# Reading the interface of a minibinder for a Streptomyces calmodulin-binding protein

The surface this binder covers is built mostly from loops, with a few strand residues alongside. It belongs to a calmodulin-binding protein from an unclassified Streptomyces, and it offers a patch of aliphatic side chains, prolines and a tyrosine, together with arginines and a glutamate.

Target sequence: MWVSIGTLALTMGQSGQAGAVGDAAYFNMRDITGHNLVIEITRPEVIKEAGDIVRSGEPKVVIGRIIKRAASYNPQWDFHYNPDTISLADAAIEVCDATIPYVEDHLDEVGGPFLPGLYGCPWTGRLTAEVTPR

Starting binder, a helical minibinder of 70 residues: PLTLSEIHKLFVAEMLMGYSDEELKENIDSPDFERETLKKAGITQEQWDKVMQNPRLRATHEFWKKIIKQ

Predicted complex (target, then binder):
Amino acid sequence: MWVSIGTLALTMGQSGQAGAVGDAAYFNMRDITGHNLVIEITRPEVIKEAGDIVRSGEPKVVIGRIIKRAASYNPQWDFHYNPDTISLADAAIEVCDATIPYVEDHLDEVGGPFLPGLYGCPWTGRLTAEVTPR
Amino acid sequence: PLTLSEIHKLFVAEMLMGYSDEELKENIDSPDFERETLKKAGITQEQWDKVMQNPRLRATHEFWKKIIKQ
């Protein structure tokens, strides 16, 4: 089945599709654990900023609110970031730091004292590429 | 004793846990909101004044407020 061929492996830098698939764009985030999480972004100014970051390699932290449900573009994780809530920060922000697998392993605790407000902002997370989901 | 960063973290956690999104958006810039949140978090005004005198923590605080108002 070549659909598995069409997974994120076929998304190597096909940045031109973001605008053609409605308003959303998709970016890969990788953290220090070596895991990847695709970030959907819907706000145009944030999409532009994310693209600039990928091109420059600038170390910005991704901040978003966690939805405790798998997204189709992240089938290995039981969560994704709410696309409307993505922000990019120059500095580490306290309260919301957790690696991708740590969030997965503690997902039932997210939104209480752990990651209050559902905010996730992995300090080691970096946008690595714009991707085409599918 | 708590560091200034830890005090700011307590404020942010109390804010995010203790109010609905609507309450936050409506009140985050209200003078009474800050006072009430400090009270709930057990932070004295003296501690908070020191947090807000720190430029990095102040900038972080303003960034949280920006995120909340989105």

From the binder's first helix, Lys9 and Val12 rest on target Val95, Leu16 lies against Pro116 and Tyr119, and Met17 covers Gly112, Pro113 and Pro116. From its fifth helix, Phe63 meets target Ile63, Ala89 and Ile93; Trp64 meets Ile93, Val95, Cys96 and Tyr119; and Ile67 meets Ile63 and Tyr119. Among the polar contacts, binder Ser5 hydrogen-bonds to target Glu94, binder Asp21 forms a salt bridge with target Arg65, and the binder's terminal Gln70 hydrogen-bonds to target Arg43 and Ser87.

All structures and binding changes here are computational predictions, not observations. Every mutation is in the binder and is made on the running best, initially the starting design.

## Trial 1

Ala13 to Val, Leu16 to Lys and Asp21 to Leu give a binder predicted to be far poorer than the running best. No reliable pose emerges, so we reason from the old contacts. Lysine brings a charge to target Pro116 and Tyr119, while leucine cannot keep the second helix's salt bridge to target Arg65. Either could matter more than replacing Ala13, which only grazes target Pro116.

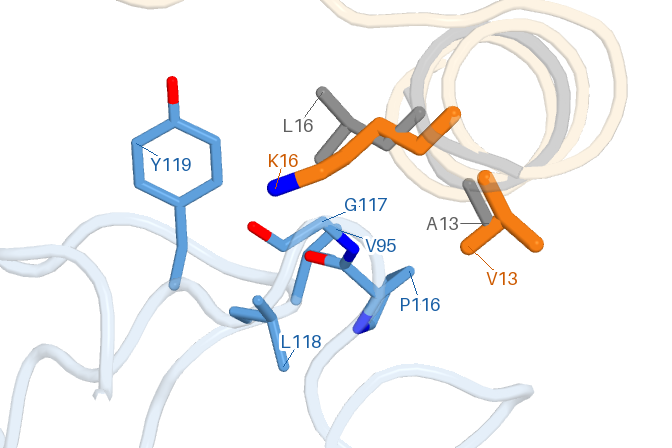
Leu16 to Lys and Ala13 to Val laid onto the earlier pose, with old side chains gray, new ones orange, and target residues including Val95, Pro116 and Tyr119 blue. Dashes in these pictures mark polar contacts in a single prediction; only those that persist from model to model count as bonds in the text.

## Trial 2

Applied to the running best, Leu16 to Gly, Phe63 to Glu and Trp64 to Val are predicted to strongly disfavor binding. The binder can no longer be placed with confidence. All three original side chains cover nonpolar target surface, including Ile93, Pro116 and Tyr119. Shrinking two and charging the third probably dismantles much of the hydrophobic interface.

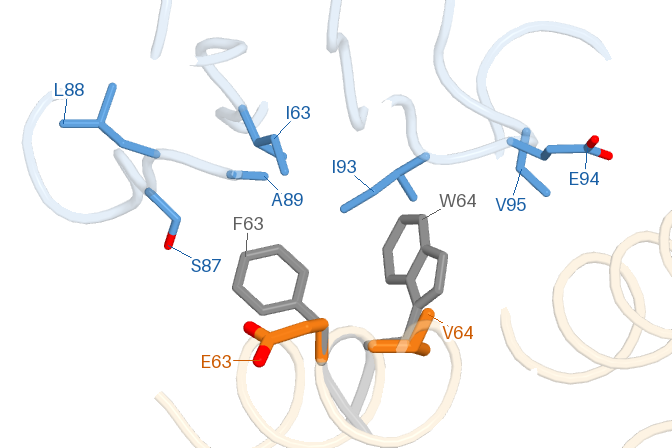
Phe63 to Glu and Trp64 to Val laid onto the earlier pose, beside target Ile63, Ala89, Ile93 and Val95.

## Trial 3

When introduced into this binder, Leu16 to Ile, Asp21 to Val and Ile68 to Val greatly impair predicted binding. The pose is uncertain. Isoleucine is as hydrophobic as leucine but branches nearer the backbone, so it may fit target Pro116 and Tyr119 poorly. Losing the charge that pairs with target Arg65 is another candidate, whereas Ile68 only brushes target Tyr119.

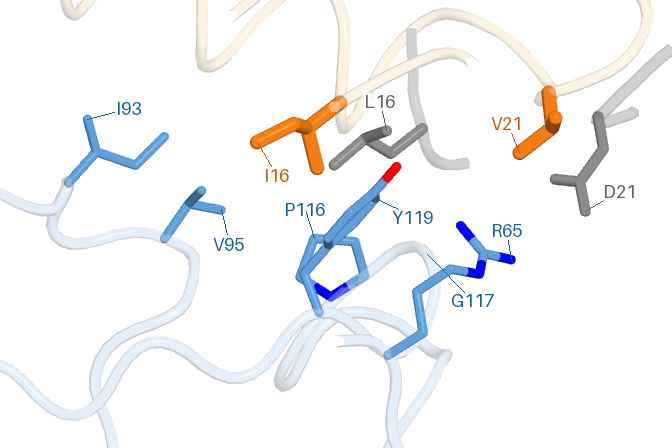
Leu16 to Ile and Asp21 to Val, with target Arg65, Pro116 and Tyr119.

## Trial 4

In terms of predicted binding, Ala13 to Arg, Thr60 to Ser and Phe63 to Leu make the binder superior to the running best. Arg13 reaches lightly to target Val95 and Pro113 as well as Pro116, and Ser60 skims target Glu94 as well as Ile93. Leu63 keeps target Ala89 and Ile93 but gives up target Ile63. An aromatic ring thus seems unnecessary there, although no single mutation can take the credit. All three are carried forward.

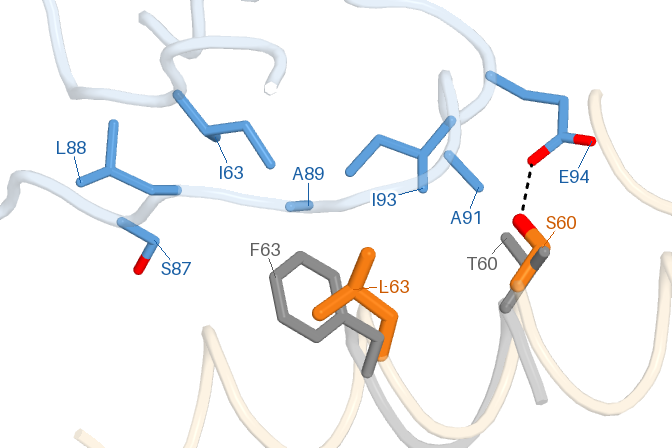
Phe63 to Leu and Thr60 to Ser, with target Ile63, Ala89, Ile93 and Glu94.

## Trial 5

Leu57 to Asp and Leu63 to Gln yield what is expected to be a poorer binder than the running best. Gln63 still lies on target Ala89 and Ile93, but its polar amide probably suits them less well. Position 57 loses its faint contact with target Glu94, which aspartate may repel, and binder Gln70 loses its hydrogen bond to target Ser87.

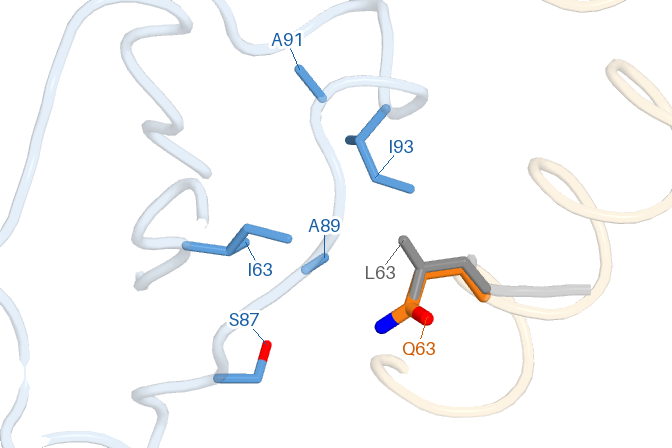
Leu63 to Gln, with target Ala89 and Ile93.

## Trial 6

Applied to the running best, Trp64 to Tyr and Ile67 to Leu strongly disfavor binding in the model. Tyr64 retains target Ile93 and Tyr119 but loses Val95 and Cys96, while Leu67 keeps the same partners as isoleucine. Plausibly the smaller, hydroxyl-bearing ring covers this patch less well. A regained hydrogen bond from Ser5 to target Glu94 and new packing of Leu16 against target Gly117 do not compensate.

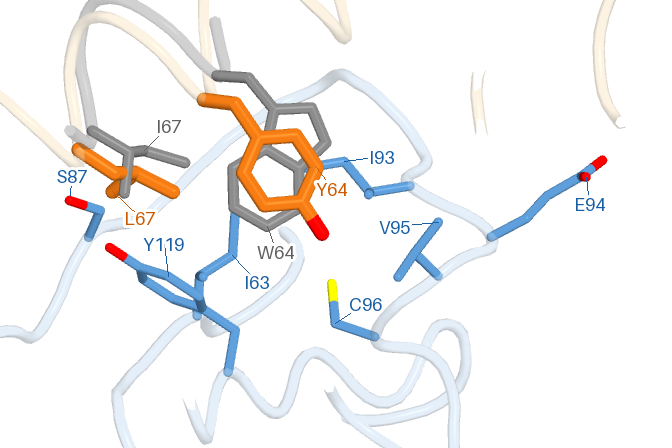
Trp64 to Tyr and Ile67 to Leu, with target Ile63, Ile93, Val95, Cys96 and Tyr119.

## Trial 7

Introduced together, His8 to Leu, Trp64 to Tyr and Ile67 to Leu are predicted to impair binding severely. Adding Leu8 does not rescue the previous pair. The light touch of His8 on target Glu94 disappears, as does the bond from Gln70 to target Ser87. Tyr64 again misses target Cys96 but now reaches Val95, so losing Val95 cannot explain both results.

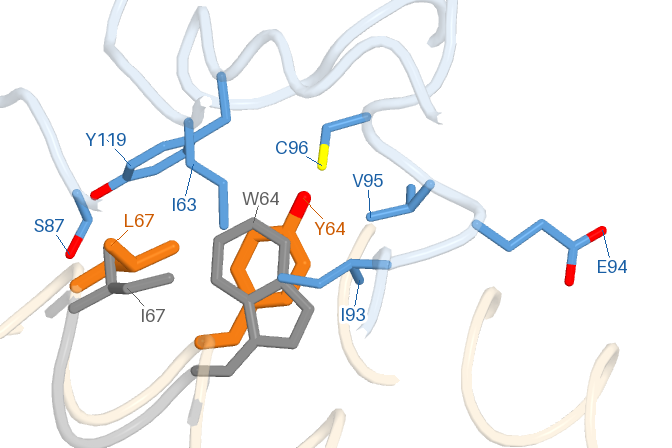
Trp64 to Tyr and Ile67 to Leu, near target Ile63, Ile93, Val95 and Tyr119.

## Trial 8

For binding the target, His8 to Tyr, Ser60 to Ala and Ile67 to Val are expected to make the binder inferior to the running best. Tyr8 still grazes target Glu94, Ala60 no longer does, and Gln70 gains packing against target Arg43. Val67 keeps target Ile63 and Tyr119. Its shorter side chain may fill the space less well, but the contacts offer no clear explanation.

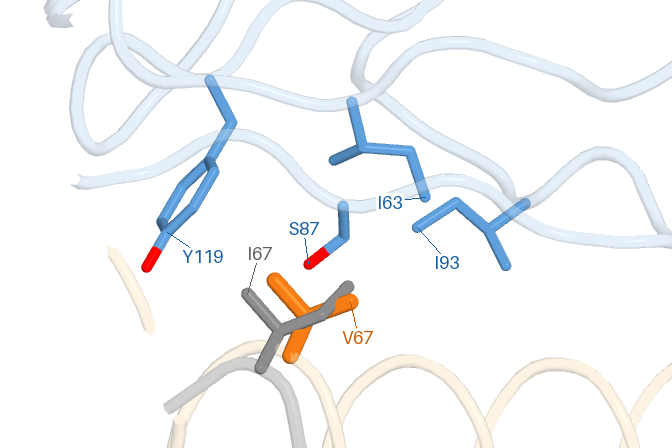
Ile67 to Val, with target Ile63 and Tyr119.

## Trial 9

With Val12 to Ile and Leu63 to Met, the binder is predicted to be about on par with the running best. Ile12 stays on target Val95, and Met63 on target Ala89 and Ile93. Both positions appear to tolerate some variety in nonpolar shape. Neither mutation is carried forward.

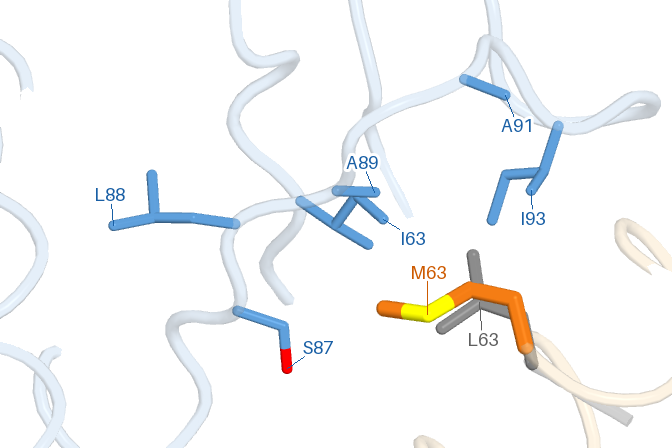
Leu63 to Met, with target Ile63, Ala89 and Ile93.

## Trial 10

Applied to the running best, Arg13 to Val, Ser60 to Arg and Gln70 to Thr heavily disfavor computed binding. There is no dependable pose to inspect. Threonine may be too short for glutamine's hydrogen bonds to target Arg43 and Ser87, valine lacks the reach of Arg13, and a bulky Arg60 could crowd target Ile93.

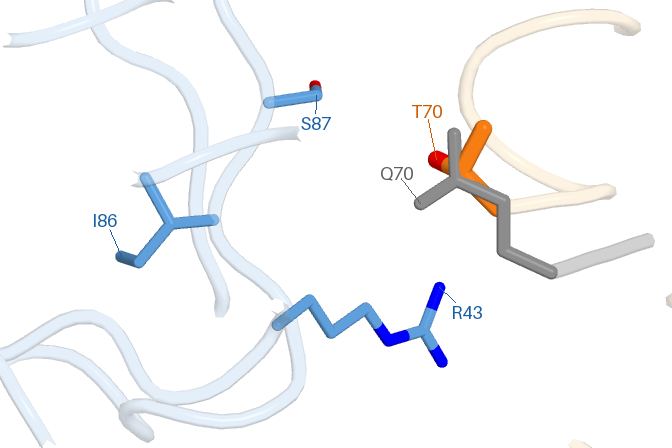
Gln70 to Thr, with target Arg43, Ile86 and Ser87.

## Trial 11

When introduced into this binder, Leu16 to Glu and Asp21 to Ser are expected to impair binding greatly. The model settles on no convincing complex. Burying a carboxylate against target Pro116 and Tyr119 would be costly, and serine cannot form a salt bridge with target Arg65. Because positions 16 and 21 again change together, their effects remain entangled.

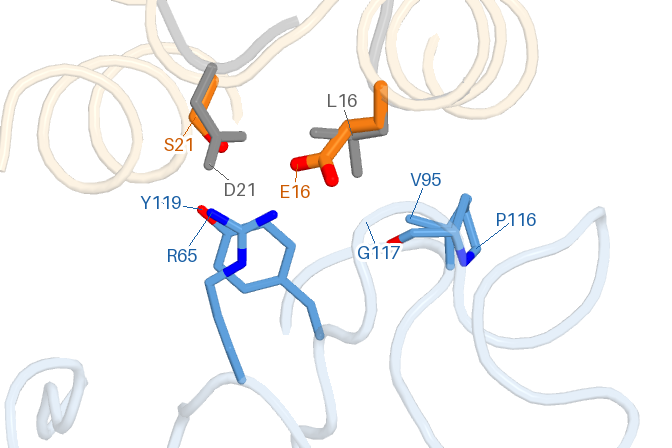
Leu16 to Glu and Asp21 to Ser laid onto the earlier pose, beside target Arg65, Pro116 and Tyr119.

## Trial 12

In terms of modelled binding, Lys9 to Arg and Leu16 to Asp make the binder far inferior to the running best. Its placement is unresolved. Arginine preserves the positive charge and long chain that Lys9 lays against target Glu94 and Val95. The likelier cause is therefore the short, charged Asp16 at a nonpolar site, this time with binder Asp21 intact.

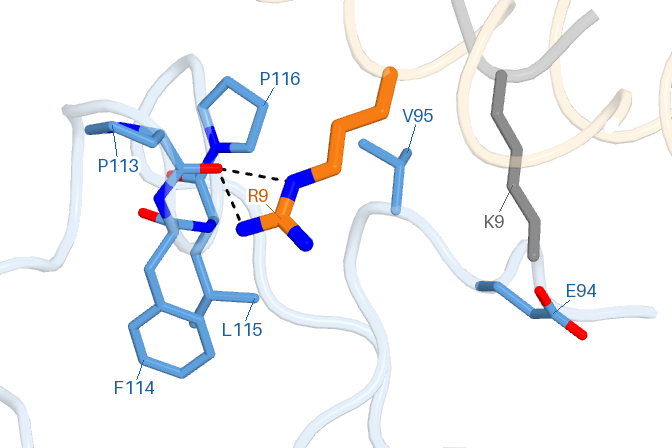
Lys9 to Arg, with target Glu94, Val95 and Pro113.

## Trial 13

His8 to Asp and Ile67 to Leu give a binder predicted to be better than the running best. Asp8 has no lasting target contact, where histidine brushes Glu94. Leu67 keeps target Ile63 and Tyr119, and Ser5 regains its hydrogen bond to target Glu94. These contacts do not reveal which mutation helps. Still, Leu67 is compatible with a gain, which points to Tyr64 as the probable liability in trials 6 and 7. Asp8 and Leu67 are carried forward.

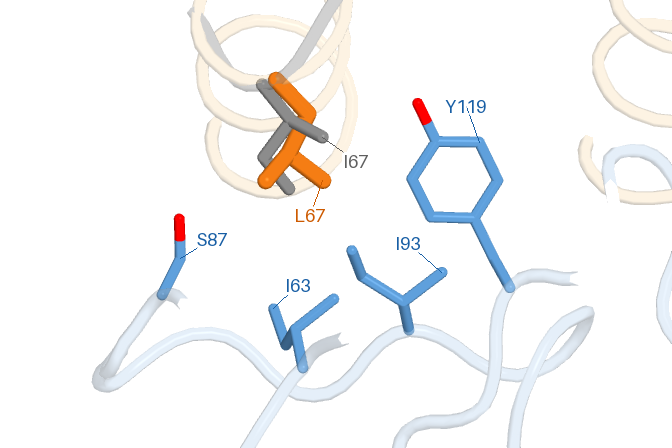
Ile67 to Leu, with target Ile63, Ile93 and Tyr119.

## Trial 14

Applied to the running best, Ser5 to Ala and Val12 to Asp are computed to disfavor binding strongly. Alanine cannot make serine's hydrogen bond to target Glu94, and aspartate is a poor partner for target Val95. The binder adopts a different pose, with Asp12 against the target's Ile67 and hydrogen-bonded to its His80, and Ala5 skimming its Tyr26, Ser72 and Tyr73. These new contacts probably reflect disruption of the original fit.

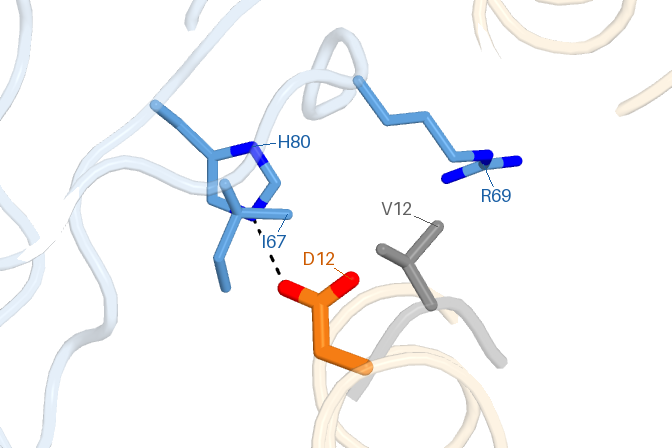
Val12 to Asp, with the old binder laid onto the new pose beside target Ile67, Arg69 and His80.

## Trial 15

Introduced into this binder, Ser5 to Tyr, Leu16 to Tyr and Gln70 to Glu sharply impair predicted binding. No trustworthy pose results. Tyrosine may be too large both to replace serine beside target Glu94 and to fit against target Pro116 and Tyr119. Glu70 could in principle pair with target Arg43, but it loses glutamine's side-chain hydrogen-bond donor.

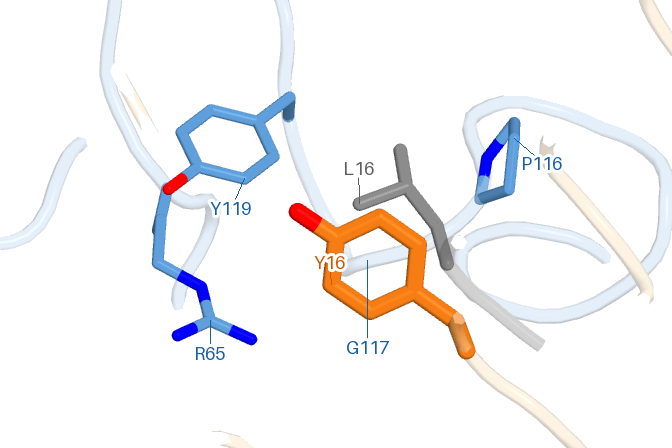
Leu16 to Tyr, with target Pro116, Gly117 and Tyr119.

## Trial 16

For binding the target, Leu10 to Ala, Val12 to Ala and Pro55 to Glu are predicted to make the binder superior to the running best. Positions 10 and 55 have no persistent target contact before or after, and Ala12 still meets target Val95. Binder Arg13 now settles against Val95 too, and Leu63 gains target Ala91, although Lys9 loses a salt bridge to target Glu94. A smaller residue 12 may let its neighbors sit closer, and alanine at 12 and glutamate at 55 may favor helix formation. All three are carried forward.

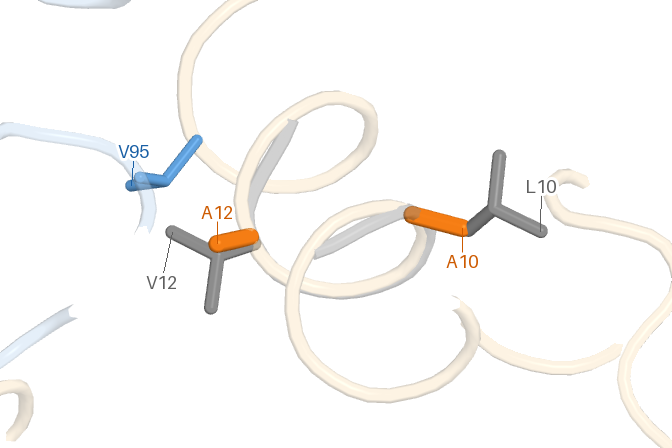
Val12 to Ala and Leu10 to Ala, with target Val95.

## Trial 17

With Leu16 to His and Leu67 to Lys, the binder is expected to be far poorer than the running best. The model cannot position it reliably. Both leucines lean on target Tyr119, with Leu16 also on target Pro116 and Leu67 on target Ile63. A polar ring and a charged amine probably match this hydrophobic surface badly.

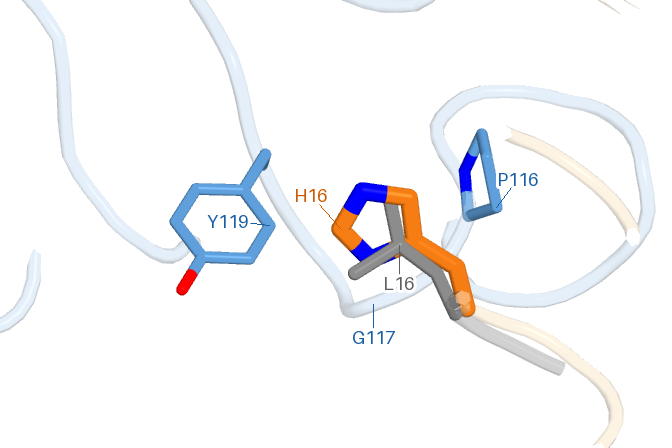
Leu16 to His laid onto the earlier pose, beside target Pro116, Gly117 and Tyr119.

## Trial 18

Applied to the running best, Arg13 to Trp, Ser60 to Thr and Leu63 to Glu strongly disfavor predicted binding. No well-defined complex emerges. In the running best, Arg13 lies along target Val95 and Pro113 and hydrogen-bonds to the Pro113 backbone, an arrangement that rigid tryptophan may not reproduce. Glu63 puts a charge among nonpolar target residues, as in trial 2. Ser60 only skims target Ala92 and Ile93, so its replacement seems a lesser suspect.

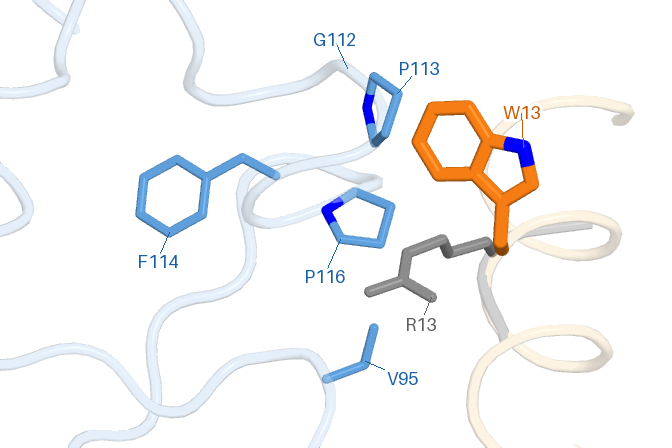
Arg13 to Trp laid onto the earlier pose, beside target Val95, Pro113 and Pro116.

## The final design

The overall best comes from trial 16 and is predicted to bind far better than the starting design, with a confidently modelled interface. It carries His8 to Asp, Leu10 to Ala, Val12 to Ala, Ala13 to Arg, Pro55 to Glu, Thr60 to Ser, Phe63 to Leu and Ile67 to Leu.

Final sequence: PLTLSEIDKAFAREMLMGYSDEELKENIDSPDFERETLKKAGITQEQWDKVMQNERLRASHELWKKLIKQ

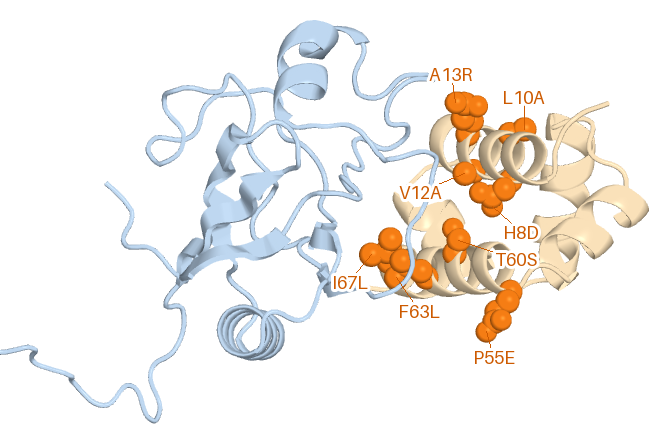
The whole final complex, with the target pale blue, the binder pale orange and side chains that differ from the start as orange spheres.

## What this target wants from a binder

The predictions favor a hydrophobic center, although preferences at single positions are inferred from mutations made in groups. Binder Leu16, Trp64 and Leu67 gather around target Tyr119, and Trp64 also covers target Ile93 and Val95. Position 16 appears to need leucine, since every variant replacing it fares far worse, and the same holds for tryptophan at 64. Binder position 63 suits leucine or methionine against target Ala89 and Ile93, while position 12 accepts alanine, valine or isoleucine against target Val95. Binder Met17 covers target Pro113 and Pro116 but is never varied.

Around this center, the favored design supplies polar partners: Ser5 and Arg56 for target Glu94, Arg13 for the backbone of target Pro113, Asp21 for target Arg65, and Gln70 for target Arg43, Ser87 and the Thr85 backbone. The predictions argue against charged or polar side chains at binder positions 12, 16, 63 and 67, against a smaller residue at 64, and against giving up Asp21 or Gln70.